# Tuning a minibinder for a DUF4352 protein

The target, a DUF4352 domain-containing protein from Acetoanaerobium noterae: MKKILIMLAMALLLTGCQAKEVSQEIQEVKEEPKTKQTLDVNVIGVTEHTEDKWDELEDGKKLILLEVSITNNSTDDYEFNPNYLLLNINSQKESISDKIPKDTEVLNGGYIKPGETLKGYVSFEVMENITDYEVYYEDYGDNSFKVK

The starting binder, 83 residues long: GKLELSEEEIDKLVEAFVKQVEGSPLLKKFLKTAESKEEVEEQLTKEIRYFVKQMLDRPATDDSVAKIRIKAIEKLKEKGLLN

The predicted pose of the binder on its target:
Amino acid sequence: MKKILIMLAMALLLTGCQAKEVSQEIQEVKEEPKTKQTLDVNVIGVTEHTEDKWDELEDGKKLILLEVSITNNSTDDYEFNPNYLLLNINSQKESISDKIPKDTEVLNGGYIKPGETLKGYVSFEVMENITDYEVYYEDYGDNSFKVK
Amino acid sequence: GKLELSEEEIDKLVEAFVKQVEGSPLLKKFLKTAESKEEVEEQLTKEIRYFVKQMLDRPATDDSVAKIRIKAIEKLKEKGLLN
Repeated sequence: MKKILIMLAMALLLTGCQAKEVSQEIQEVKEEPKTKQTLDVNVIGVTEHTEDKWDELEDGKKLILLEVSITNNSTDDYEFNPNYLLLNINSQKESISDKIPKDTEVLNGGYIKPGETLKGYVSFEVMENITDYEVYYEDYGDNSFKVK
Repeated sequence: GKLELSEEEIDKLVEAFVKQVEGSPLLKKFLKTAESKEEVEEQLTKEIRYFVKQMLDRPATDDSVAKIRIKAIEKLKEKGLLN
């Protein structure tokens, strides 16, 4: 029994509560929106790789590794799932890959509290000749938009 | 690379994944609003693949993921979370 039992006991998937950063300030009183609870998703870095933590990829493939920052600007906890990030190539949206380069801080799912930001990496396995793509965010709720 | 999971490991992951769905308003909303069996199967495959990678810190083979998906769908139907 490879200790998988402990991981399956799962205390796992729980939210990280991290009151981060913010040191300032709510002073920007935006006087309008009442439903503005918005989710701010940004791609803050992009790299490409030909191997994951375990193996080289198939010839002709690469990983596009995105560093993503997600801020919950609403007043309620937001249920984040990295599968909501999609890569659009030739009008086809691709899901994240479970292949991740070594020493990569993976973006994990969980609840993001109001005002908090979650950051980490996701990857997409694509053909190596792909140079044009768009990033989308689509949850099963009210968020559906282009990120870049 | 990928892990080929035993039947015991698969059963435990099915139980854990179904509990995750029970605690997820957005996944439950997806299951209620999905338009076809194919859409459910495709999306649950993606969710299970990532769930297993997170739980075990290593991806599982496609065959293992499919076995988890088949059993998870059965359990979700039994619990009234999927038609």

On the target, the site included a patch around Glu79, Asn81, Asn83 and Tyr140, loops carrying Trp54 and Ser95 to Asn108, and a hydrophobic N-terminal helix. The binder's second and third helices met the patch, the third continued along the loops, and the first lay against the target's helix.

All structures were computed, and each effect came from comparing modelled interfaces, with nothing measured. Every variant was made from the parent sequence, the best binder so far, and judged against it.

## 1. Glu47Gln

Glu47, in the binder's third helix, hydrogen-bonded to the target's Asn81, Asn83 and Tyr140. Replacing it with glutamine was expected to help, and this variant became the parent sequence. Gln47 kept the bonds to Asn81 and Tyr140 but only packed against Asn83. A neutral amide may be easier to bury than a carboxylate, especially near the target's acidic residues.

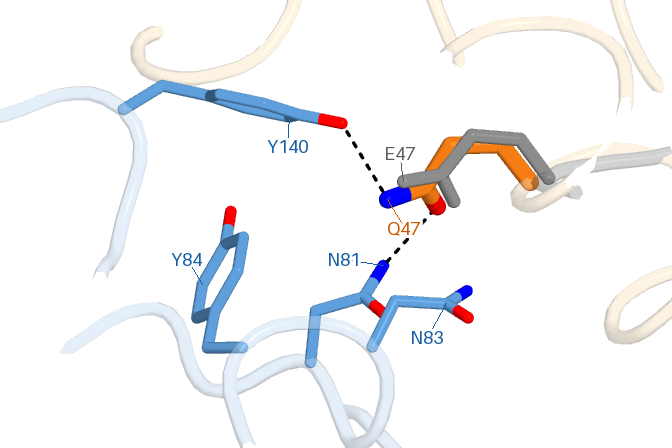
Glu47Gln with the target's Asn81, Asn83, Tyr84 and Tyr140; the old side chain is gray, the new one orange and target residues blue. Only one of the repeated predictions is pictured each time, with dashes for its possible hydrogen bonds; the text follows the consensus of the predictions, so the two can differ.

## 2. Lys29Glu

Lys29, in the binder's second helix, grazed the target's Tyr140, Gly141 and Asp142. The predicted effect of reversing its charge was strongly negative. Glu29 found no stable partner, the binder shifted, and its Leu26 came away from Tyr140. Repulsion from the target's Asp139 and Asp142 was a plausible cause.

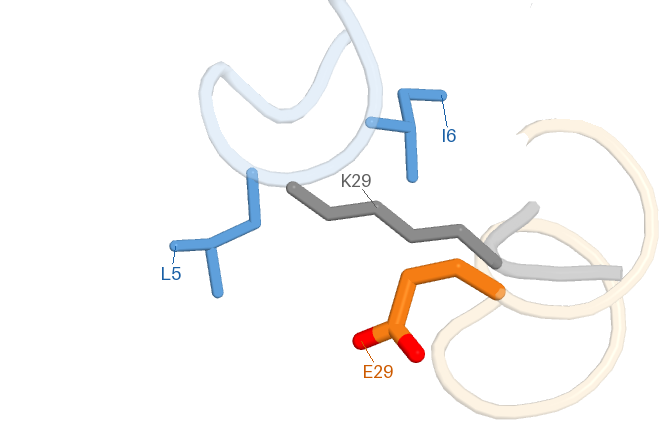
Lys29Glu with the target's Leu5 and Ile6, the old binder laid onto the new pose.

## 3. Gly23Phe + Leu26Glu + Leu56Phe

The binder's Gly23 brushed the target's Tyr111, and its Leu56 rested on Ile4. Leu26, in the second helix, lay against the target's Glu79, Tyr84, Asp139 and Tyr140. Together, the substitutions were expected to hurt badly, and no reliable binding arrangement emerged. Placing glutamate between acidic residues was a likely problem, though either phenylalanine could have contributed.

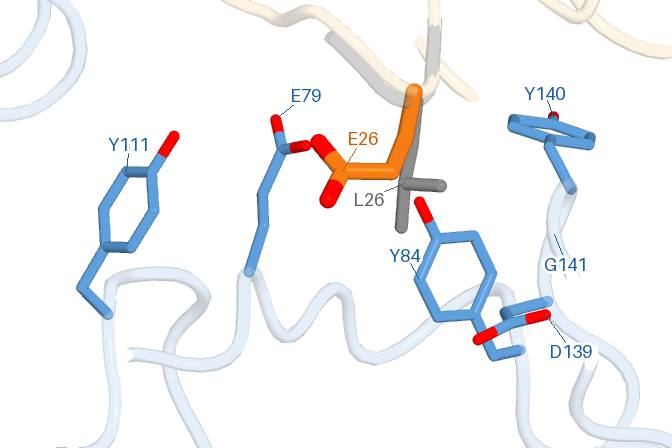
Leu26Glu laid onto the earlier pose, with the target's Glu79, Tyr84, Asp139 and Tyr140.

## 4. Gly1Asp + Pro25Leu + Pro59Ala

The backbone of the binder's Gly1 hydrogen-bonded to the target's Asp55. Pro25 lightly touched the target's Glu79 and Tyr111, while Pro59, in a binder loop, packed against Asp98. The predicted effect was negative. Ala59 still met Asp98 and Leu25 still grazed Glu79, but Asp1 sat close to the like-charged Asp55 and the binder moved. Repulsion or the loss of rigid prolines could have been responsible.

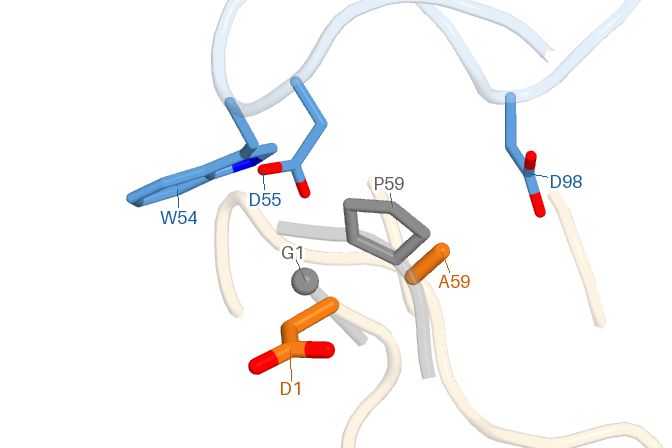
Gly1Asp and Pro59Ala with the target's Trp54, Asp55 and Asp98.

## 5. Leu26Met

The binder's Leu26 nestled among the target's Glu79, Tyr84, Asp139 and Tyr140, with its backbone bonded to Glu79. Methionine here was expected to help and was carried forward. Its partners were the same, so the contacts alone did not explain the gain. The longer, unbranched side chain may have fitted the tyrosines more closely.

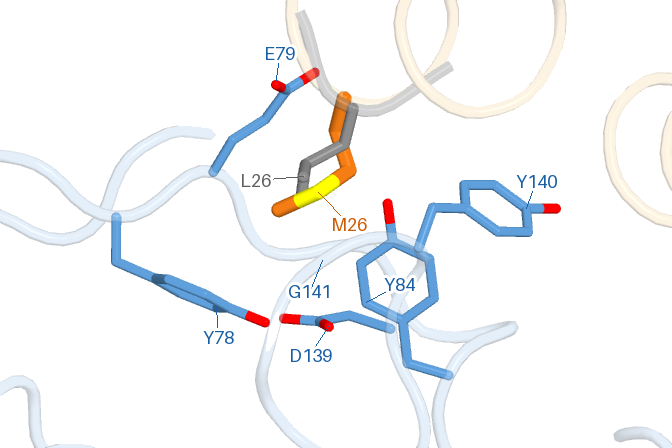
Leu26Met with the target's Tyr78, Glu79, Tyr84, Asp139 and Tyr140.

## 6. Gln47Asn + Lys53Phe + Pro59His

The binder's Gln47 bonded to the target's Asn81 and Tyr140, Lys53 lay along Asp98 and Ile100, and Pro59 also met Asp98. This combination had a severely negative predicted effect, leaving the binder's placement uncertain. Asparagine may have been too short to reach its partners, and phenylalanine removed a positive charge beside Asp98, but no substitution could be singled out.

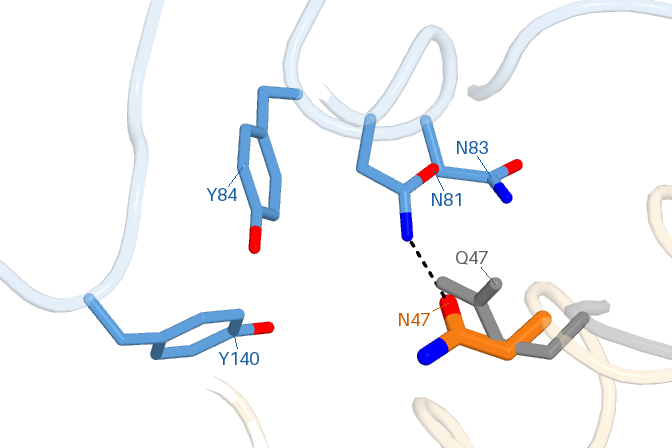
Gln47Asn with the target's Asn81, Asn83, Tyr84 and Tyr140.

## 7. Lys2Arg + Gln43Glu + Lys53Arg

Near the binder's N-terminus, Lys2 only skimmed the target's Asp98. In the third helix, Gln43 hydrogen-bonded to the target's Tyr140, and Lys53 packed against Asp98 and Ile100. The set was expected to help, so all three entered the parent sequence.

Arg2 formed a salt bridge with Asp98, despite approaching the target's positive Lys99. Arg53 packed against Trp54, Asp98 and Val106 and bonded to the Asp98 backbone, while Glu43 kept the bond to Tyr140. Elsewhere, the binder's Gly1 gained a backbone bond with Trp54, and its Gln54 lost a bond to Asn108. Arginine's broad, bond-donating tip plausibly suited this acidic and aromatic surface, though the credit belonged to the set.

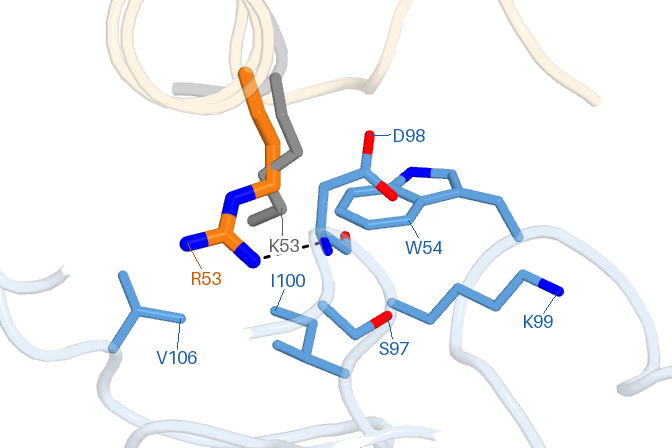
Lys53Arg with the target's Trp54, Asp98, Ile100 and Val106.

## 8. Lys12Ala

Lys12, in the binder's first helix, leaned on the target's Leu5 and Leu8. With alanine, the predicted effect was neutral, and the parent sequence stayed. Ala12 scarcely reached Leu8, suggesting that the lost packing had contributed little.

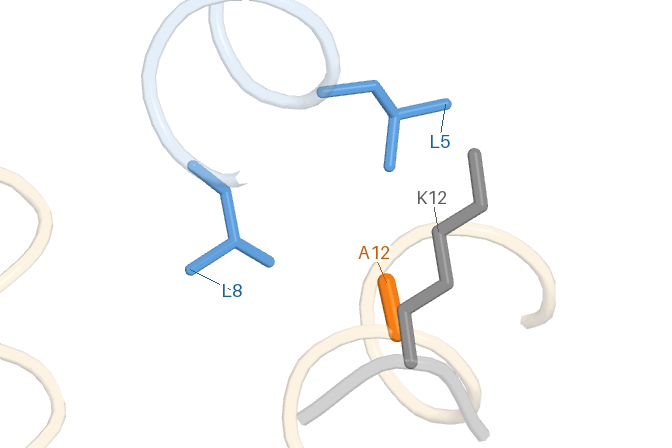
Lys12Ala with the target's Leu5 and Leu8.

## 9. Pro25Glu

Pro25, early in the binder's second helix, made glancing contact with the target's Glu79 and Tyr111. Glutamate was expected to make little difference and was not kept. Its backbone hydrogen-bonded to Glu79, which proline, lacking an amide hydrogen, could not do as a donor. The binder also shifted, gaining polar contacts but losing packing on the target's Ile4 and Leu8, and these changes may have cancelled out.

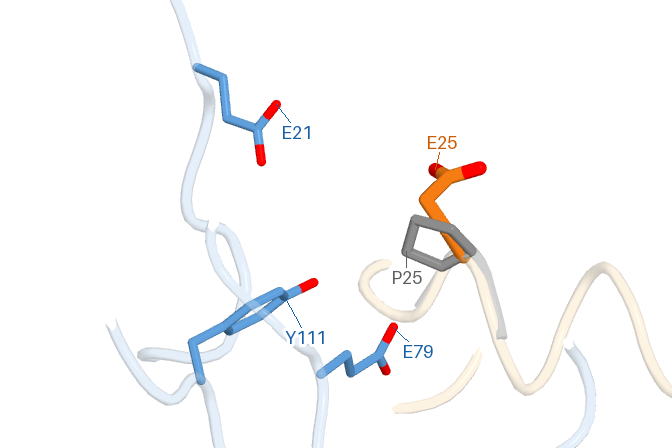
Pro25Glu with the target's Glu21, Glu79 and Tyr111.

## 10. Arg49Leu

Arg49, in the binder's third helix, packed against the target's Asp98. Leucine in its place was expected to hurt. It hardly reached Asp98, and the binder moved, loosening its first helix from the target's Ile4 and Leu8. A long, positive side chain probably complemented the aspartate even without a salt bridge.

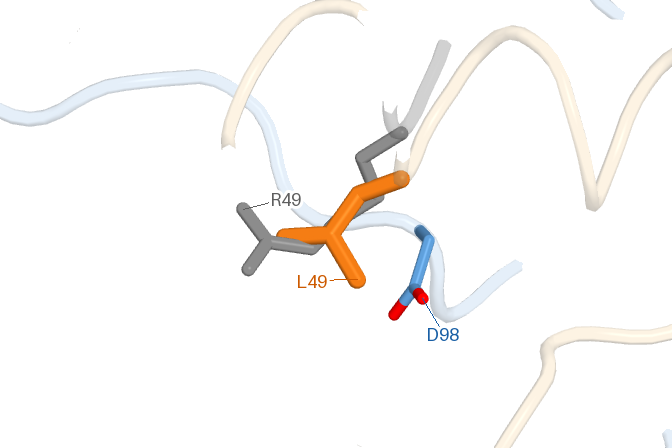
Arg49Leu with the target's Asp98.

## 11. Pro59Gly

By now, the binder's Pro59 rested on both Trp54 and Asp98 of the target. For glycine, the predicted effect was strongly negative, with no dependable placement of the binder. Removing the ring probably cost both a packing surface and loop stiffness. The earlier variants with alanine or histidine here had also fared poorly, although they carried other substitutions.

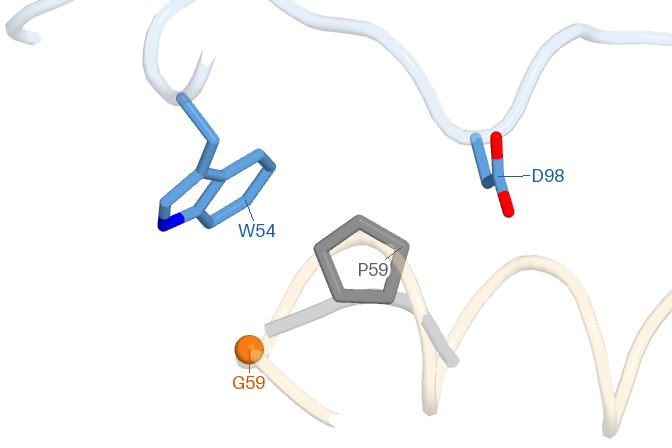
Pro59Gly laid onto the earlier pose, with the target's Trp54 and Asp98.

## 12. Asp57Glu

Asp57, in the same binder loop, brushed the target's Trp54. Lengthening it was expected neither to help nor to hurt, and aspartate was retained. Glu57 made the same faint contact, as might be expected for a conservative change at the edge of an interface.

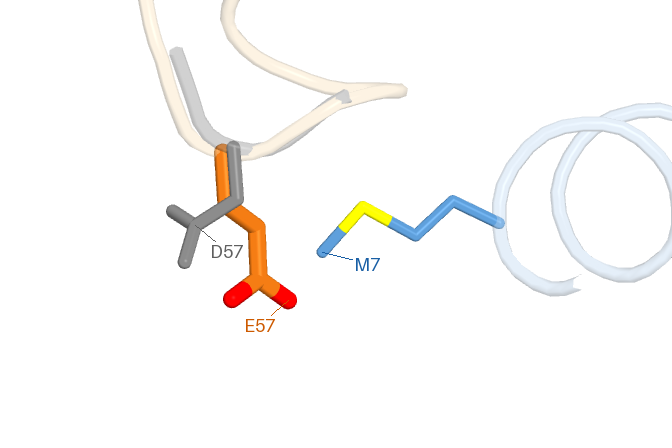
Asp57Glu with the target's Met7.

## 13. Glu8Leu + Lys12Phe + Leu13Glu

In the binder's first helix, Glu8 grazed the target's Leu5, Lys12 packed on Leu5 and Leu8, and Leu13 met Leu8. The predicted effect was negligible, and the parent sequence stood. The new leucine and glutamate had no lasting partners, while Phe12 just touched the target's Leu8. The binder shifted and gained polar contacts with the target's Lys53 and Asp55. Either these compensated, or the helix packing mattered little.

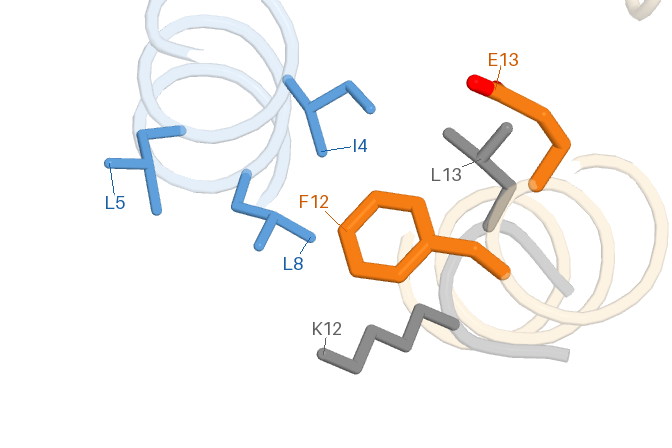
Lys12Phe and Leu13Glu with the target's Ile4, Leu5 and Leu8.

## 14. Arg49Phe

The binder's Arg49, lying against the target's Asp98, was next exchanged for an aromatic residue. This was expected to hurt considerably. Phe49 still packed on Asp98, but the binder's Gly1 and Arg53 lost their contacts with the target's Trp54. Taken with the leucine variant, this suggested that hydrophobic bulk could not replace a positive charge here.

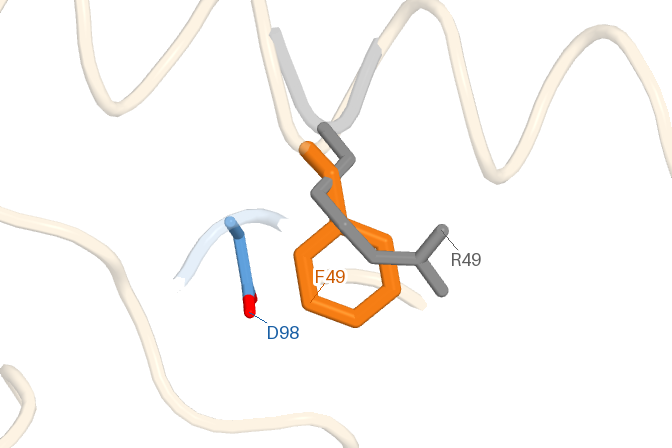
Arg49Phe with the target's Asp98.

## 15. Gly23Arg

Gly23, at the end of the binder's first helix, lay just within reach of the target's Tyr111. Arginine left the predicted binding essentially unchanged and was not adopted. It too only brushed Tyr111, so there seemed to be room but nothing useful to grip. Packing on the target's Ile4, Leu8 and Ala11 disappeared at no evident cost.

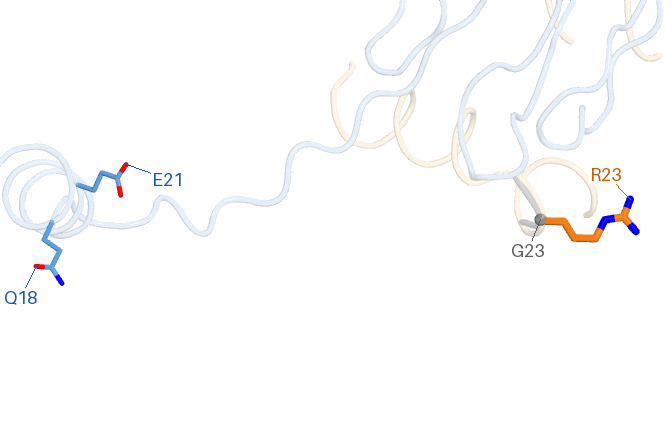
Gly23Arg with the target's Gln18 and Glu21.

## 16. Arg2Lys + Tyr50Arg + Leu56Ile

The binder's Arg2 formed a salt bridge with the target's Asp98, and Leu56 packed on Met7 and Leu8. Tyr50, in the third helix, lay against the target's Pro82 and Ile96 and bonded to Asn108 and the Leu107 backbone. The predicted effect was sharply negative. The binder shifted, and neither Lys2 nor Ile56 held a contact. Arg50 kept the packing but bonded to the target's Ser97 backbone instead. Tyrosine's ring and hydroxyl probably suited this partly hydrophobic spot better, though the other losses may have mattered as much.

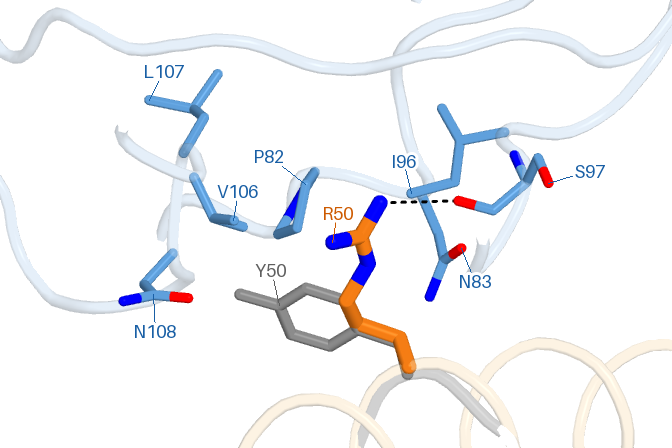
Tyr50Arg with the target's Pro82, Ile96, Ser97, Leu107 and Asn108.

## 17. Phe30Ile

Phe30, in the binder's second helix, packed against the target's Tyr140. Isoleucine was expected to hurt a great deal. It still touched Tyr140, but the binder moved and its Met26 lost the target's Tyr78. A new bond from the binder's Lys29 to the Tyr140 backbone did not make up for this. The flat ring probably seated the helix better than a smaller, branched side chain.

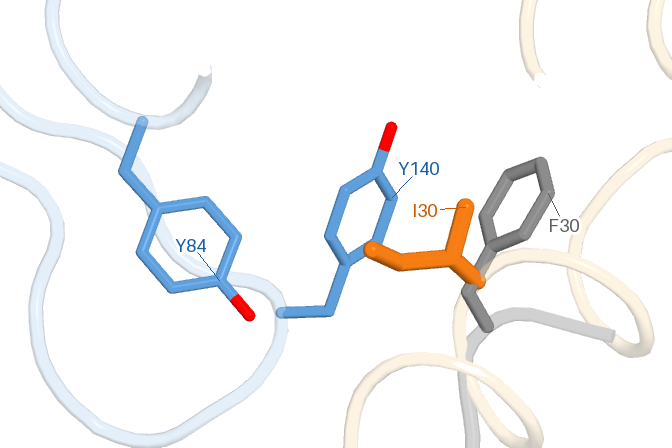
Phe30Ile with the target's Tyr84 and Tyr140.

## The resulting binder

Variant 7 was the best overall, combining Lys2Arg + Leu26Met + Gln43Glu + Glu47Gln + Lys53Arg. Its interface was confidently modelled, and its predicted gain over the start was large.

Its sequence: GRLELSEEEIDKLVEAFVKQVEGSPMLKKFLKTAESKEEVEEELTKQIRYFVRQMLDRPATDDSVAKIRIKAIEKLKEKGLLN

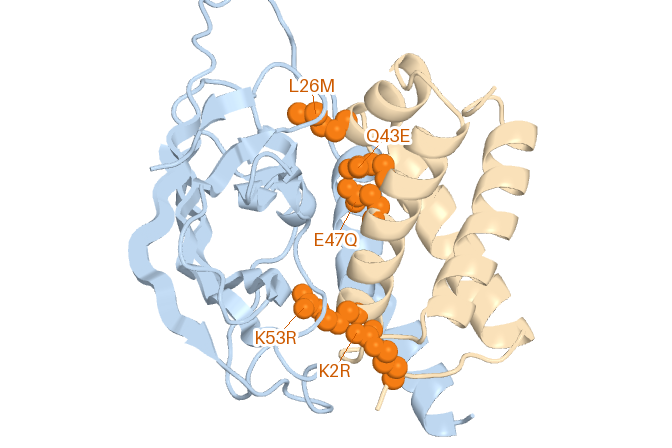
The final complex, with the target pale blue, the binder pale orange and side chains that differ from the start as orange spheres.

## What this target wants

The predictions favored a binder that enclosed the target's Tyr140, with flexible, hydrophobic methionine at binder position 26, an aromatic ring at 30 and hydrogen-bonding side chains at 43 and 47. At 47, neutral glutamine was preferred to glutamate.

Around the target's Asp98 and Trp54, they favored arginine at binder position 49 and proline at 59. Arginines at 2 and 53 and tyrosine at 50 also belonged to the best arrangement, though these positions were only changed in combinations. Binder positions 8, 12, 13, 23, 25 and 57 tolerated the neutral variants' changes, and packing by the first helix appeared dispensable.

The predictions argued against glutamate at 29, hydrophobic residues at 49, glycine at 59 and loss of the ring at 30. With less certainty, they also disfavored acids at 1 and 26, where the target already presented negative charge.